Biochemist: How does a small helical binder grip a site made of loops and short stretches of helix and strand, where exposed backbone and charged groups sit among small nonpolar surfaces? The target is the phosphatase NudJ from Sporomusa, and the minibinder has 67 residues.

The target sequence is: MHVSTLIERNGKILFVQEKKPQAYGQYNLPGGHLELGEDIIAGAKREVQEEVGFAVEPAGFLGVFEGASDNHYINFVFYAQAKAGDTPRPQADEILDCHWLAVADIEAMADAEFRNARRIRLIVREFQQGRVYPLPVLHRI

The starting binder is: SRRERERAALERLIREGEAAARQYFQDGRRLRRSGDPRDRAAGEKALRDWREALRDLETKRRQLAAL

Co-folded model of the target and the binder:
Amino acid sequence: MHVSTLIERNGKILFVQEKKPQAYGQYNLPGGHLELGEDIIAGAKREVQEEVGFAVEPAGFLGVFEGASDNHYINFVFYAQAKAGDTPRPQADEILDCHWLAVADIEAMADAEFRNARRIRLIVREFQQGRVYPLPVLHRI
Amino acid sequence: SRRERERAALERLIREGEAAARQYFQDGRRLRRSGDPRDRAAGEKALRDWREALRDLETKRRQLAAL
Repeated sequence: MHVSTLIERNGKILFVQEKKPQAYGQYNLPGGHLELGEDIIAGAKREVQEEVGFAVEPAGFLGVFEGASDNHYINFVFYAQAKAGDTPRPQADEILDCHWLAVADIEAMADAEFRNARRIRLIVREFQQGRVYPLPVLHRI
Repeated sequence: SRRERERAALERLIREGEAAARQYFQDGRRLRRSGDPRDRAAGEKALRDWREALRDLETKRRQLAAL
């Protein structure tokens, strides 16, 4: 299971460029694999801190994005707002760079630029439609 | 055009991926010969990364050829 965060600042969305060999140079939302014993909100916060070097407080939930193929992919996606002073610092082992992209920039980019263009474009569309759900929909046992 | 943007993106990603793959290979070979066990482990990881980079490049080359 994976967690991702759409981090917004002044109408722009934060992307990371992957350093991993299976997706080298491709854009993705900050995120990663959920760790054992970690709730999904905590996992989302940890991945943001690790990959881009600043903390966010999730303000909403964008949904669950599922790829039902042989490698069943489940992605919990959160929404957060960055503060004006939050400056991304790419984690050198896994992240080449960080970029603030306007929706128009994302729409103009080739699909090959993204580590899963269909997922990314769907997430951005849901955000633009205002489909952000309250965090209490998510229950920790 | 959209096809032209897609071709340009794939060409760039392939060039950058090839450079990264060469670096993984060179580092892997060098570190694997070290007397330090930590270096040898890092070298084995670099060679795994090299193989993953080659698989990713093959996929992108097929996508480019299909345009």

Structural biologist: Every structure and binding outcome here is predicted by computation, and none is measured. At the start, the binder's first helix runs from target A108 and A110 through E113, past Y24 through Q26, to K19 and P21. Its second helix meets target P21, Q22 and Q26.

Biochemist: With that as the current lead, what does A53I do in the binder's second helix?

Structural biologist: It ranks about the same and is not kept. Alanine only grazes target P21, while isoleucine rests against target P21 and Y24. Binder E16 loses its contact with that tyrosine, which may cancel the gain.

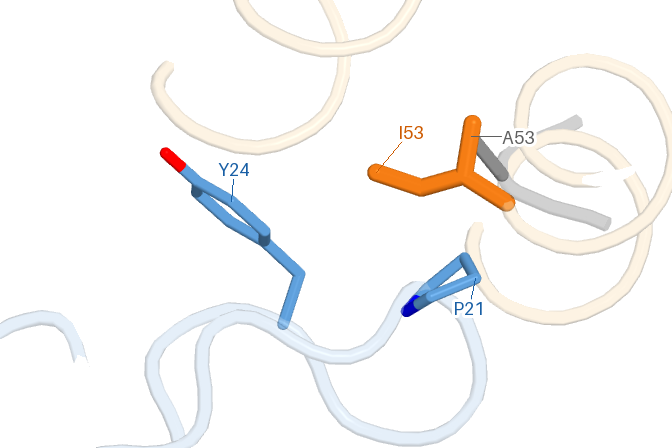
A53I is shown near target P21 and Y24, with the old side chain gray, the new one orange and target residues blue. Here and below, any dashes link polar atoms that lie close in one sampled model; some don't hold up in repeat predictions, and the text doesn't count them.

Biochemist: What about E6R/K60A, with an edit in each helix?

Structural biologist: That design scores far below the current lead. Binder E6 originally hydrogen-bonds to the backbone of target D111 and A112, and binder K60 lies against target Q26. The variant has no reliable pose, and I cannot separate the two edits.

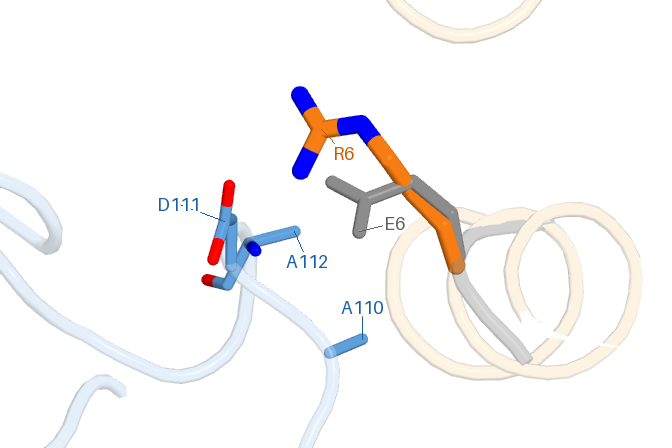
E6R is shown near target A110, D111 and A112, with the variant laid onto the earlier pose.

Biochemist: And R12N, in the first helix?

Structural biologist: It ranks worse. Arginine forms a salt bridge with target E113, whereas the short, neutral asparagine finds no lasting contact, and the binder sits differently. The charge pair may help set its position.

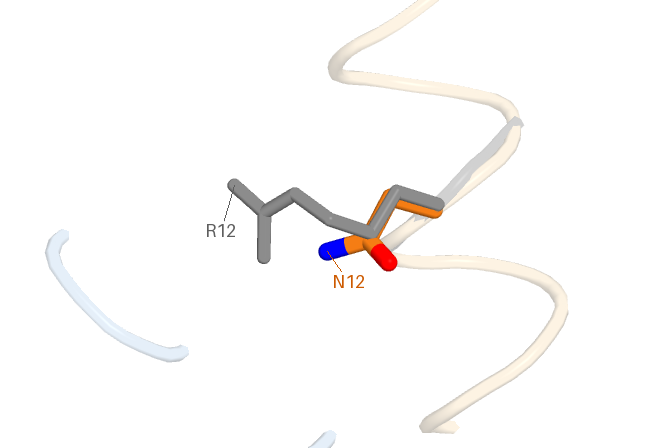
R12N is shown with the old binder laid onto the new pose and no target residue near enough to draw.

Biochemist: How does the neighboring edit, L13Q, fare?

Structural biologist: It is predicted to bind far worse. Leucine nestles against target G25, Q26 and A112, bridging both parts of the site. Glutamine holds no consistent contact and the pose changes, perhaps because its amide is costly to bury there.

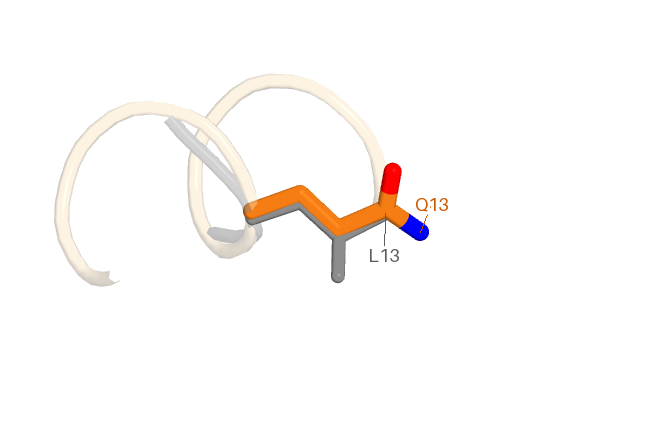
L13Q is shown with the old binder superimposed on the new pose and no target residue within drawing range.

Biochemist: What happens with L10F?

Structural biologist: The ranking hardly moves, so leucine stays. Both side chains touch target A112 from the first helix, and the aromatic ring finds no additional partner.

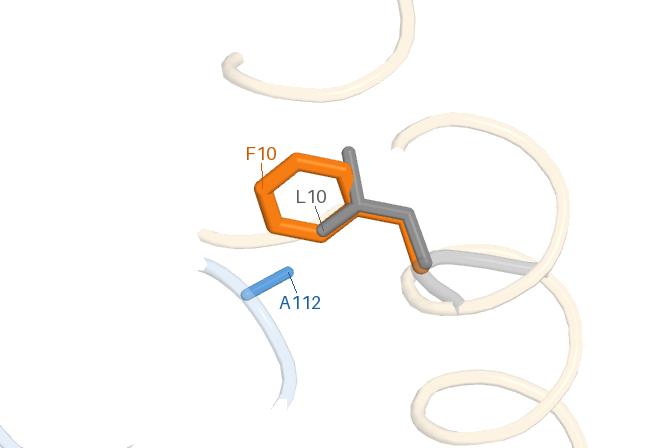
L10F is shown beside target A112.

Biochemist: And L13S?

Structural biologist: It scores far below the current lead. Serine loses leucine's contacts with target G25, Q26 and A112, and the pose shifts again. With both a longer and a shorter polar replacement faring badly, I infer that this position needs nonpolar bulk.

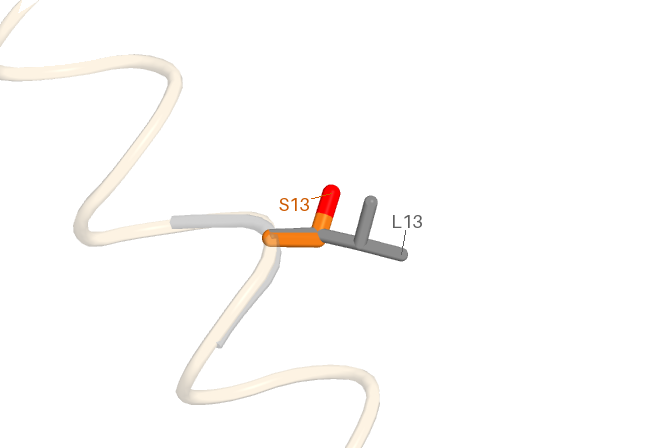
L13S is shown with the old binder laid onto the new pose and no target residue close enough to appear.

Biochemist: What does E52D/D56N do in the second helix?

Structural biologist: It is predicted to stabilize the complex, and this design becomes the current lead. The shorter binder D52 retains contact with target P21 and adds packing and a hydrogen bond to Q22. Binder N56 touches target Q22 as aspartate does, but without the charge. Either edit could be responsible.

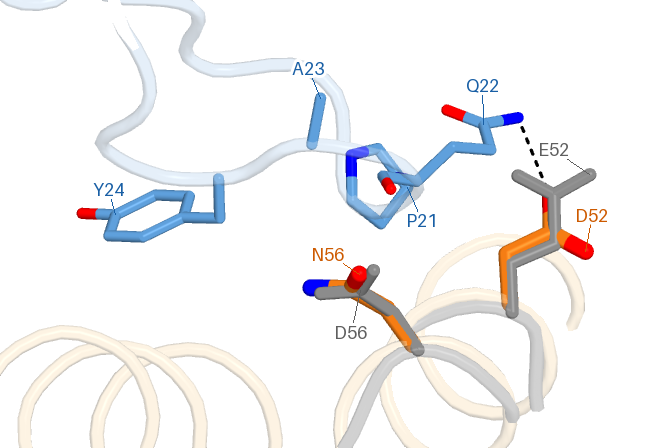
E52D/D56N is shown with target P21, Q22, A23 and Y24.

Biochemist: What about Y24W, at the binder's own tyrosine in the first helix?

Structural biologist: It ranks better and is carried forward. The tyrosine's hydrogen bond to the backbone of target K19 disappears, but tryptophan keeps the contact with target P21 and also reaches target Y24. Broader packing against those rings probably outweighs the lost bond.

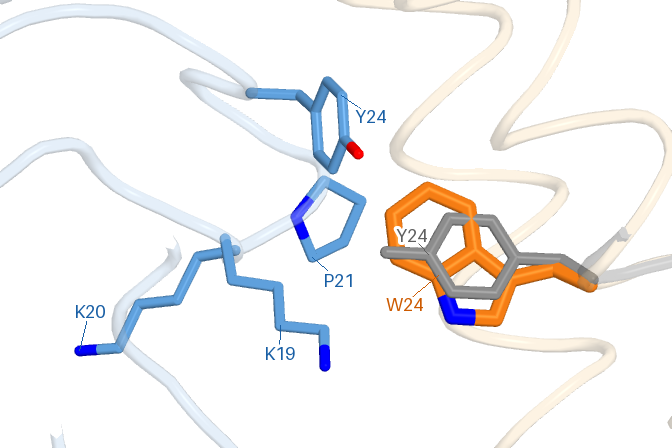
Binder Y24W is shown with target K19, K20, P21 and Y24.

Biochemist: And A20F, a helical turn away?

Structural biologist: That design is predicted to bind worse. Alanine already touches target Y24. Phenylalanine touches both it and target K19, but binder W24 loses its contact with the tyrosine. The two large binder rings may compete for space.

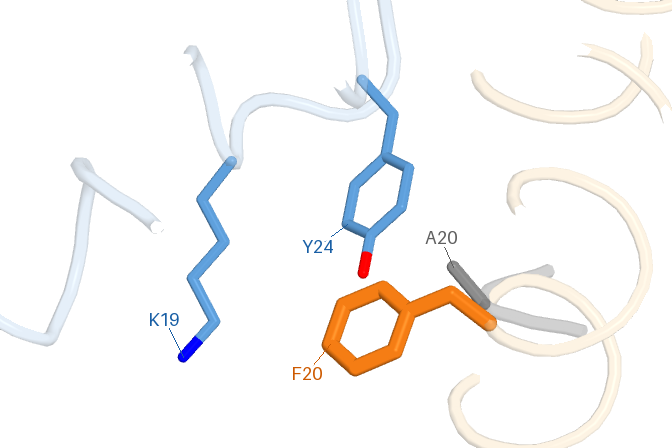
A20F is shown beside target K19 and Y24.

Biochemist: How does R12Q/K60E compare?

Structural biologist: It ranks far worse. In the current lead, binder R12 pairs with target E113, while binder K60 only brushes target Q26. Losing the salt bridge is a plausible cause, as with R12N, but the edits come together and the variant cannot be placed with confidence.

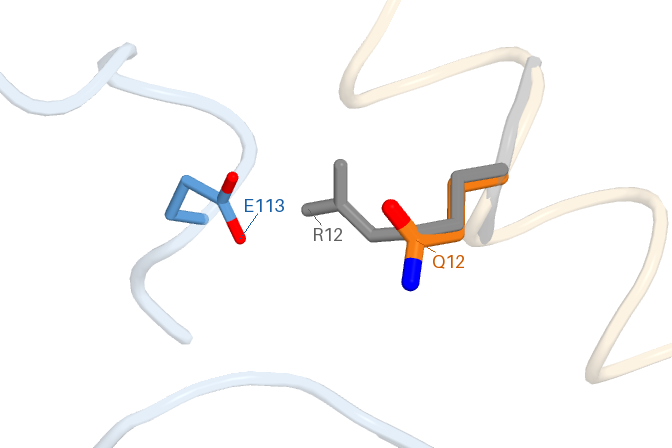
R12Q is shown near target E113, with the variant laid onto the earlier pose.

Biochemist: What does E6R do by itself?

Structural biologist: It is predicted to destabilize the complex greatly. Glutamate sits near the like charge of target D111, yet hydrogen-bonds to the backbone there and at A112. Arginine loses those bonds and merely skims target A110. Binder L13 also lets go of target Q26, and binder D52 of target Q22. Backbone bonding seems to matter more here than opposite charges do.

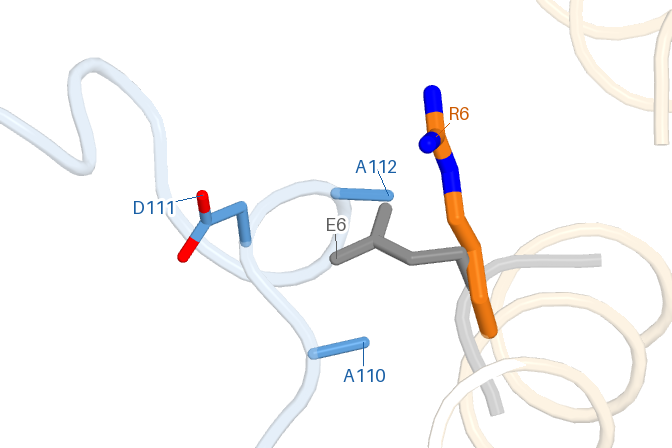
E6R is shown with target A110, D111 and A112.

Biochemist: And E16L, in the first helix?

Structural biologist: It scores above the current lead and takes its place. Glutamate scarcely reaches target Y24 in the preceding lead, while leucine settles against it. A nonpolar side chain probably suits that aromatic surface better than a carboxylate.

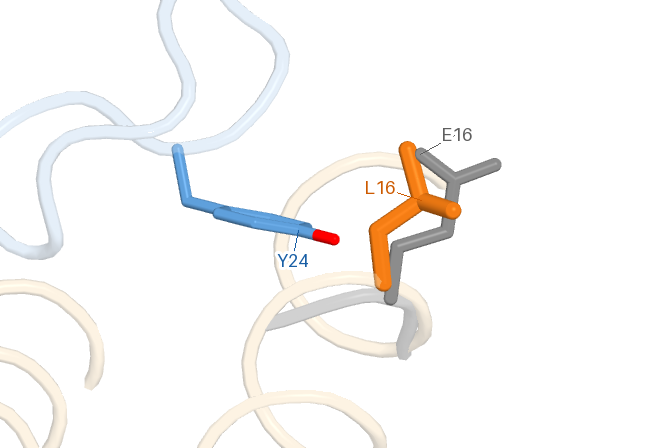
E16L is shown beside target Y24.

Biochemist: What comes of D52S?

Structural biologist: Predicted binding is essentially unchanged, and aspartate stays. Serine still touches target P21 but gives up the packing and hydrogen bond with Q22, suggesting that these are dispensable.

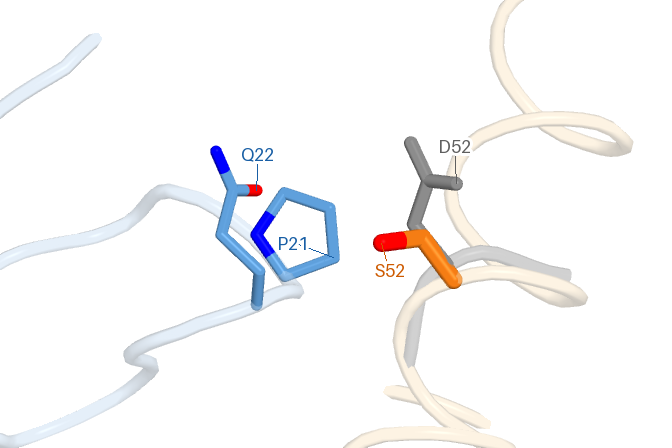
D52S is shown with target P21 and Q22.

Biochemist: And D52E/T59S, which restores the original glutamate?

Structural biologist: It ranks about level and is not adopted. Binder E52 touches target P21 and Q22 without the hydrogen bond, and neither residue at binder position 59 steadily meets the target. This hints that D56N matters more in the earlier pair, though no design tests that edit alone.

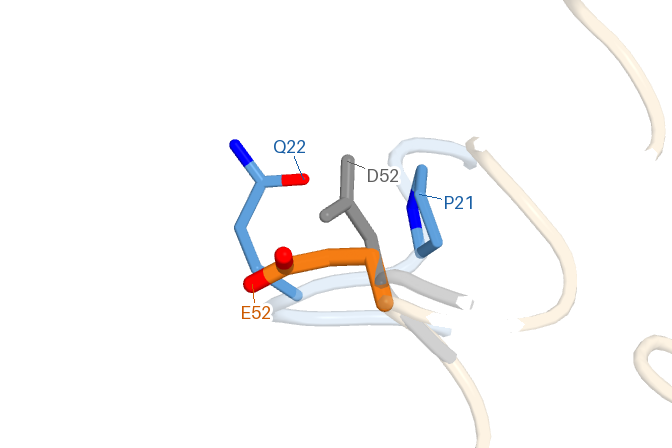
D52E is shown with target P21 and Q22.

Biochemist: Staying in the second helix, what about A53V/K60R?

Structural biologist: This design scores below the current lead. Valine makes fuller contact with target P21 than alanine does, while arginine grazes target Q26 where lysine grazes both Q22 and Q26. Binder E6 gains packing against target A112, but binder D52 loses its hold on target Q22. Since D52S tolerates that loss, the contacts do not clearly explain the drop.

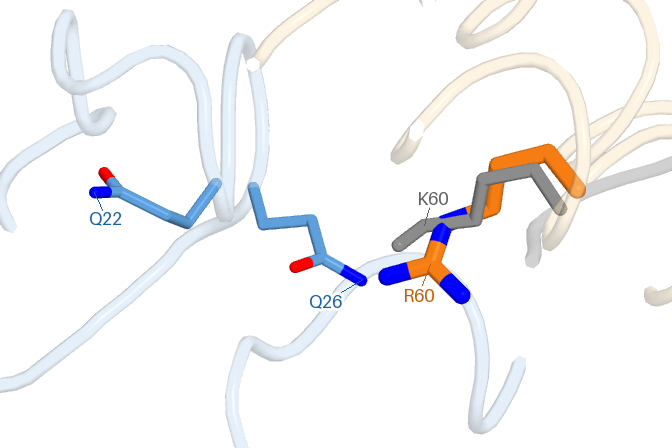
K60R is shown near target Q22 and Q26.

Biochemist: How does E6W fare?

Structural biologist: It is predicted to bind far worse. Tryptophan lies against target D111 and A112 but lacks glutamate's hydrogen bonds to their backbone. Covering this patch is apparently no substitute for matching its polar groups.

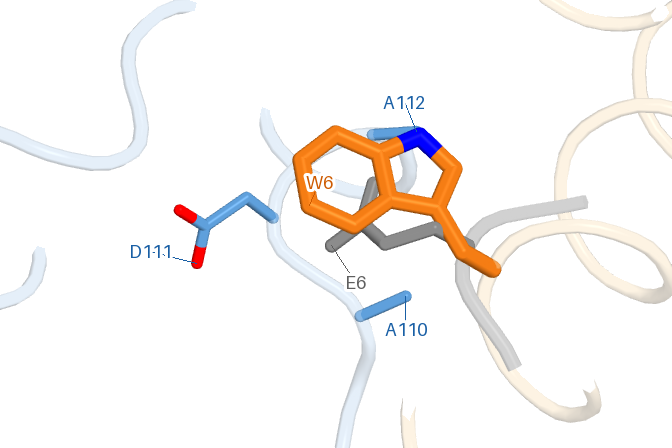
E6W is shown with target A110, D111 and A112.

Biochemist: What about D49L/N56Y?

Structural biologist: The pair ranks worse. Binder position 49 touches target P21 either way. Binder N56 hydrogen-bonds to the backbone of target P21 and touches Q22, whereas tyrosine spreads over target P21 through Y24 and Q26, bonding to the backbone of Y24 instead. Binder E6 shifts its packing from target D111 to A112, and binder D52 stops packing against target Q22. The larger ring may disturb the fit, but neither edit is isolated.

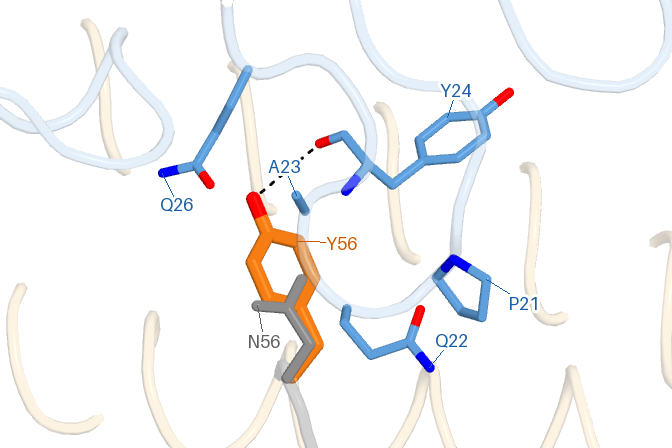
N56Y is shown with target P21, Q22, A23, Y24 and Q26.

Biochemist: And E6Q/G17F, both in the first helix?

Structural biologist: It scores far below the current lead. Glutamine keeps the backbone bonds to target D111 and A112, though its packing moves from A110 and D111 to A112. Glycine hardly meets target Y24, while phenylalanine presses on target P21, A23 and Y24. Binder D52 also loses its packing against target Q22. A neutral amide may bond more weakly, or the ring may crowd the loop; this design cannot tell us which.

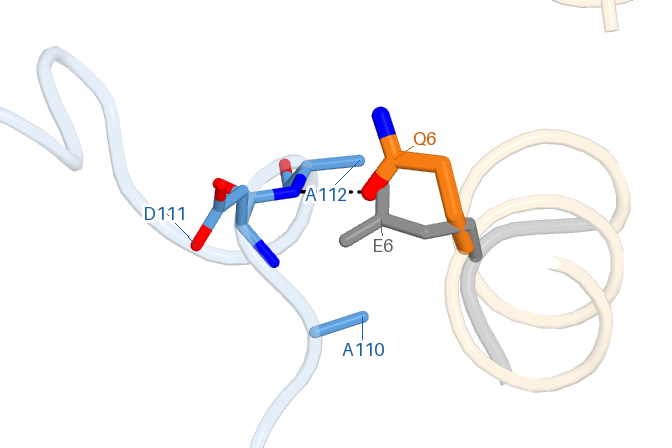
E6Q is shown with target A110, D111 and A112.

Biochemist: Which design comes out best overall?

Structural biologist: The one carrying E16L/Y24W/E52D/D56N. It ranks far better than the start, and its interface is predicted with confidence.

Its sequence is: SRRERERAALERLIRLGEAAARQWFQDGRRLRRSGDPRDRAAGEKALRDWRDALRNLETKRRQLAAL

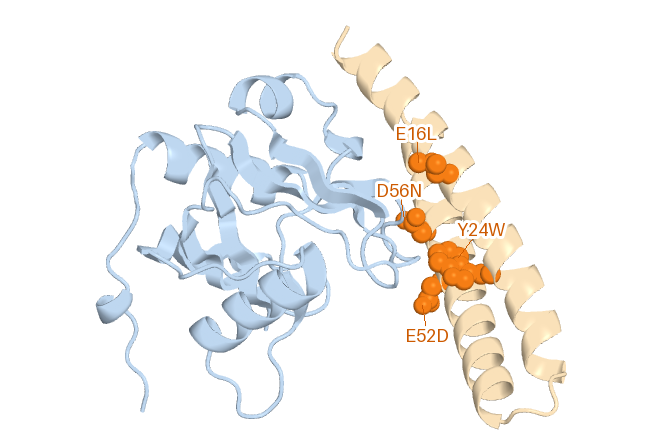
The final complex is shown with the target pale blue, the binder pale orange and side chains that differ from the start as orange spheres.

Biochemist: So what does this target want from a binder?

Structural biologist: The predictions favor a first helix with glutamate at 6 for the backbone of target D111 and A112, arginine at 12 for target E113, and leucine at 13 between the two parts of the site. Farther along, they favor nonpolar packing around target P21 and Y24, supplied by binder L16 and W24 with a small A20 between them. On the second helix, they favor a compact polar pair, D52 and N56, beside target P21 and Q22, although binder position 52 also accepts serine or glutamate.

They disfavor arginine or tryptophan at binder position 6, loss of the arginine at 12, polar residues at 13 and phenylalanine at 20. Large rings at 17 and 56 are suspect too, though they appear only in paired edits. Touching more of the target does not by itself improve predicted binding.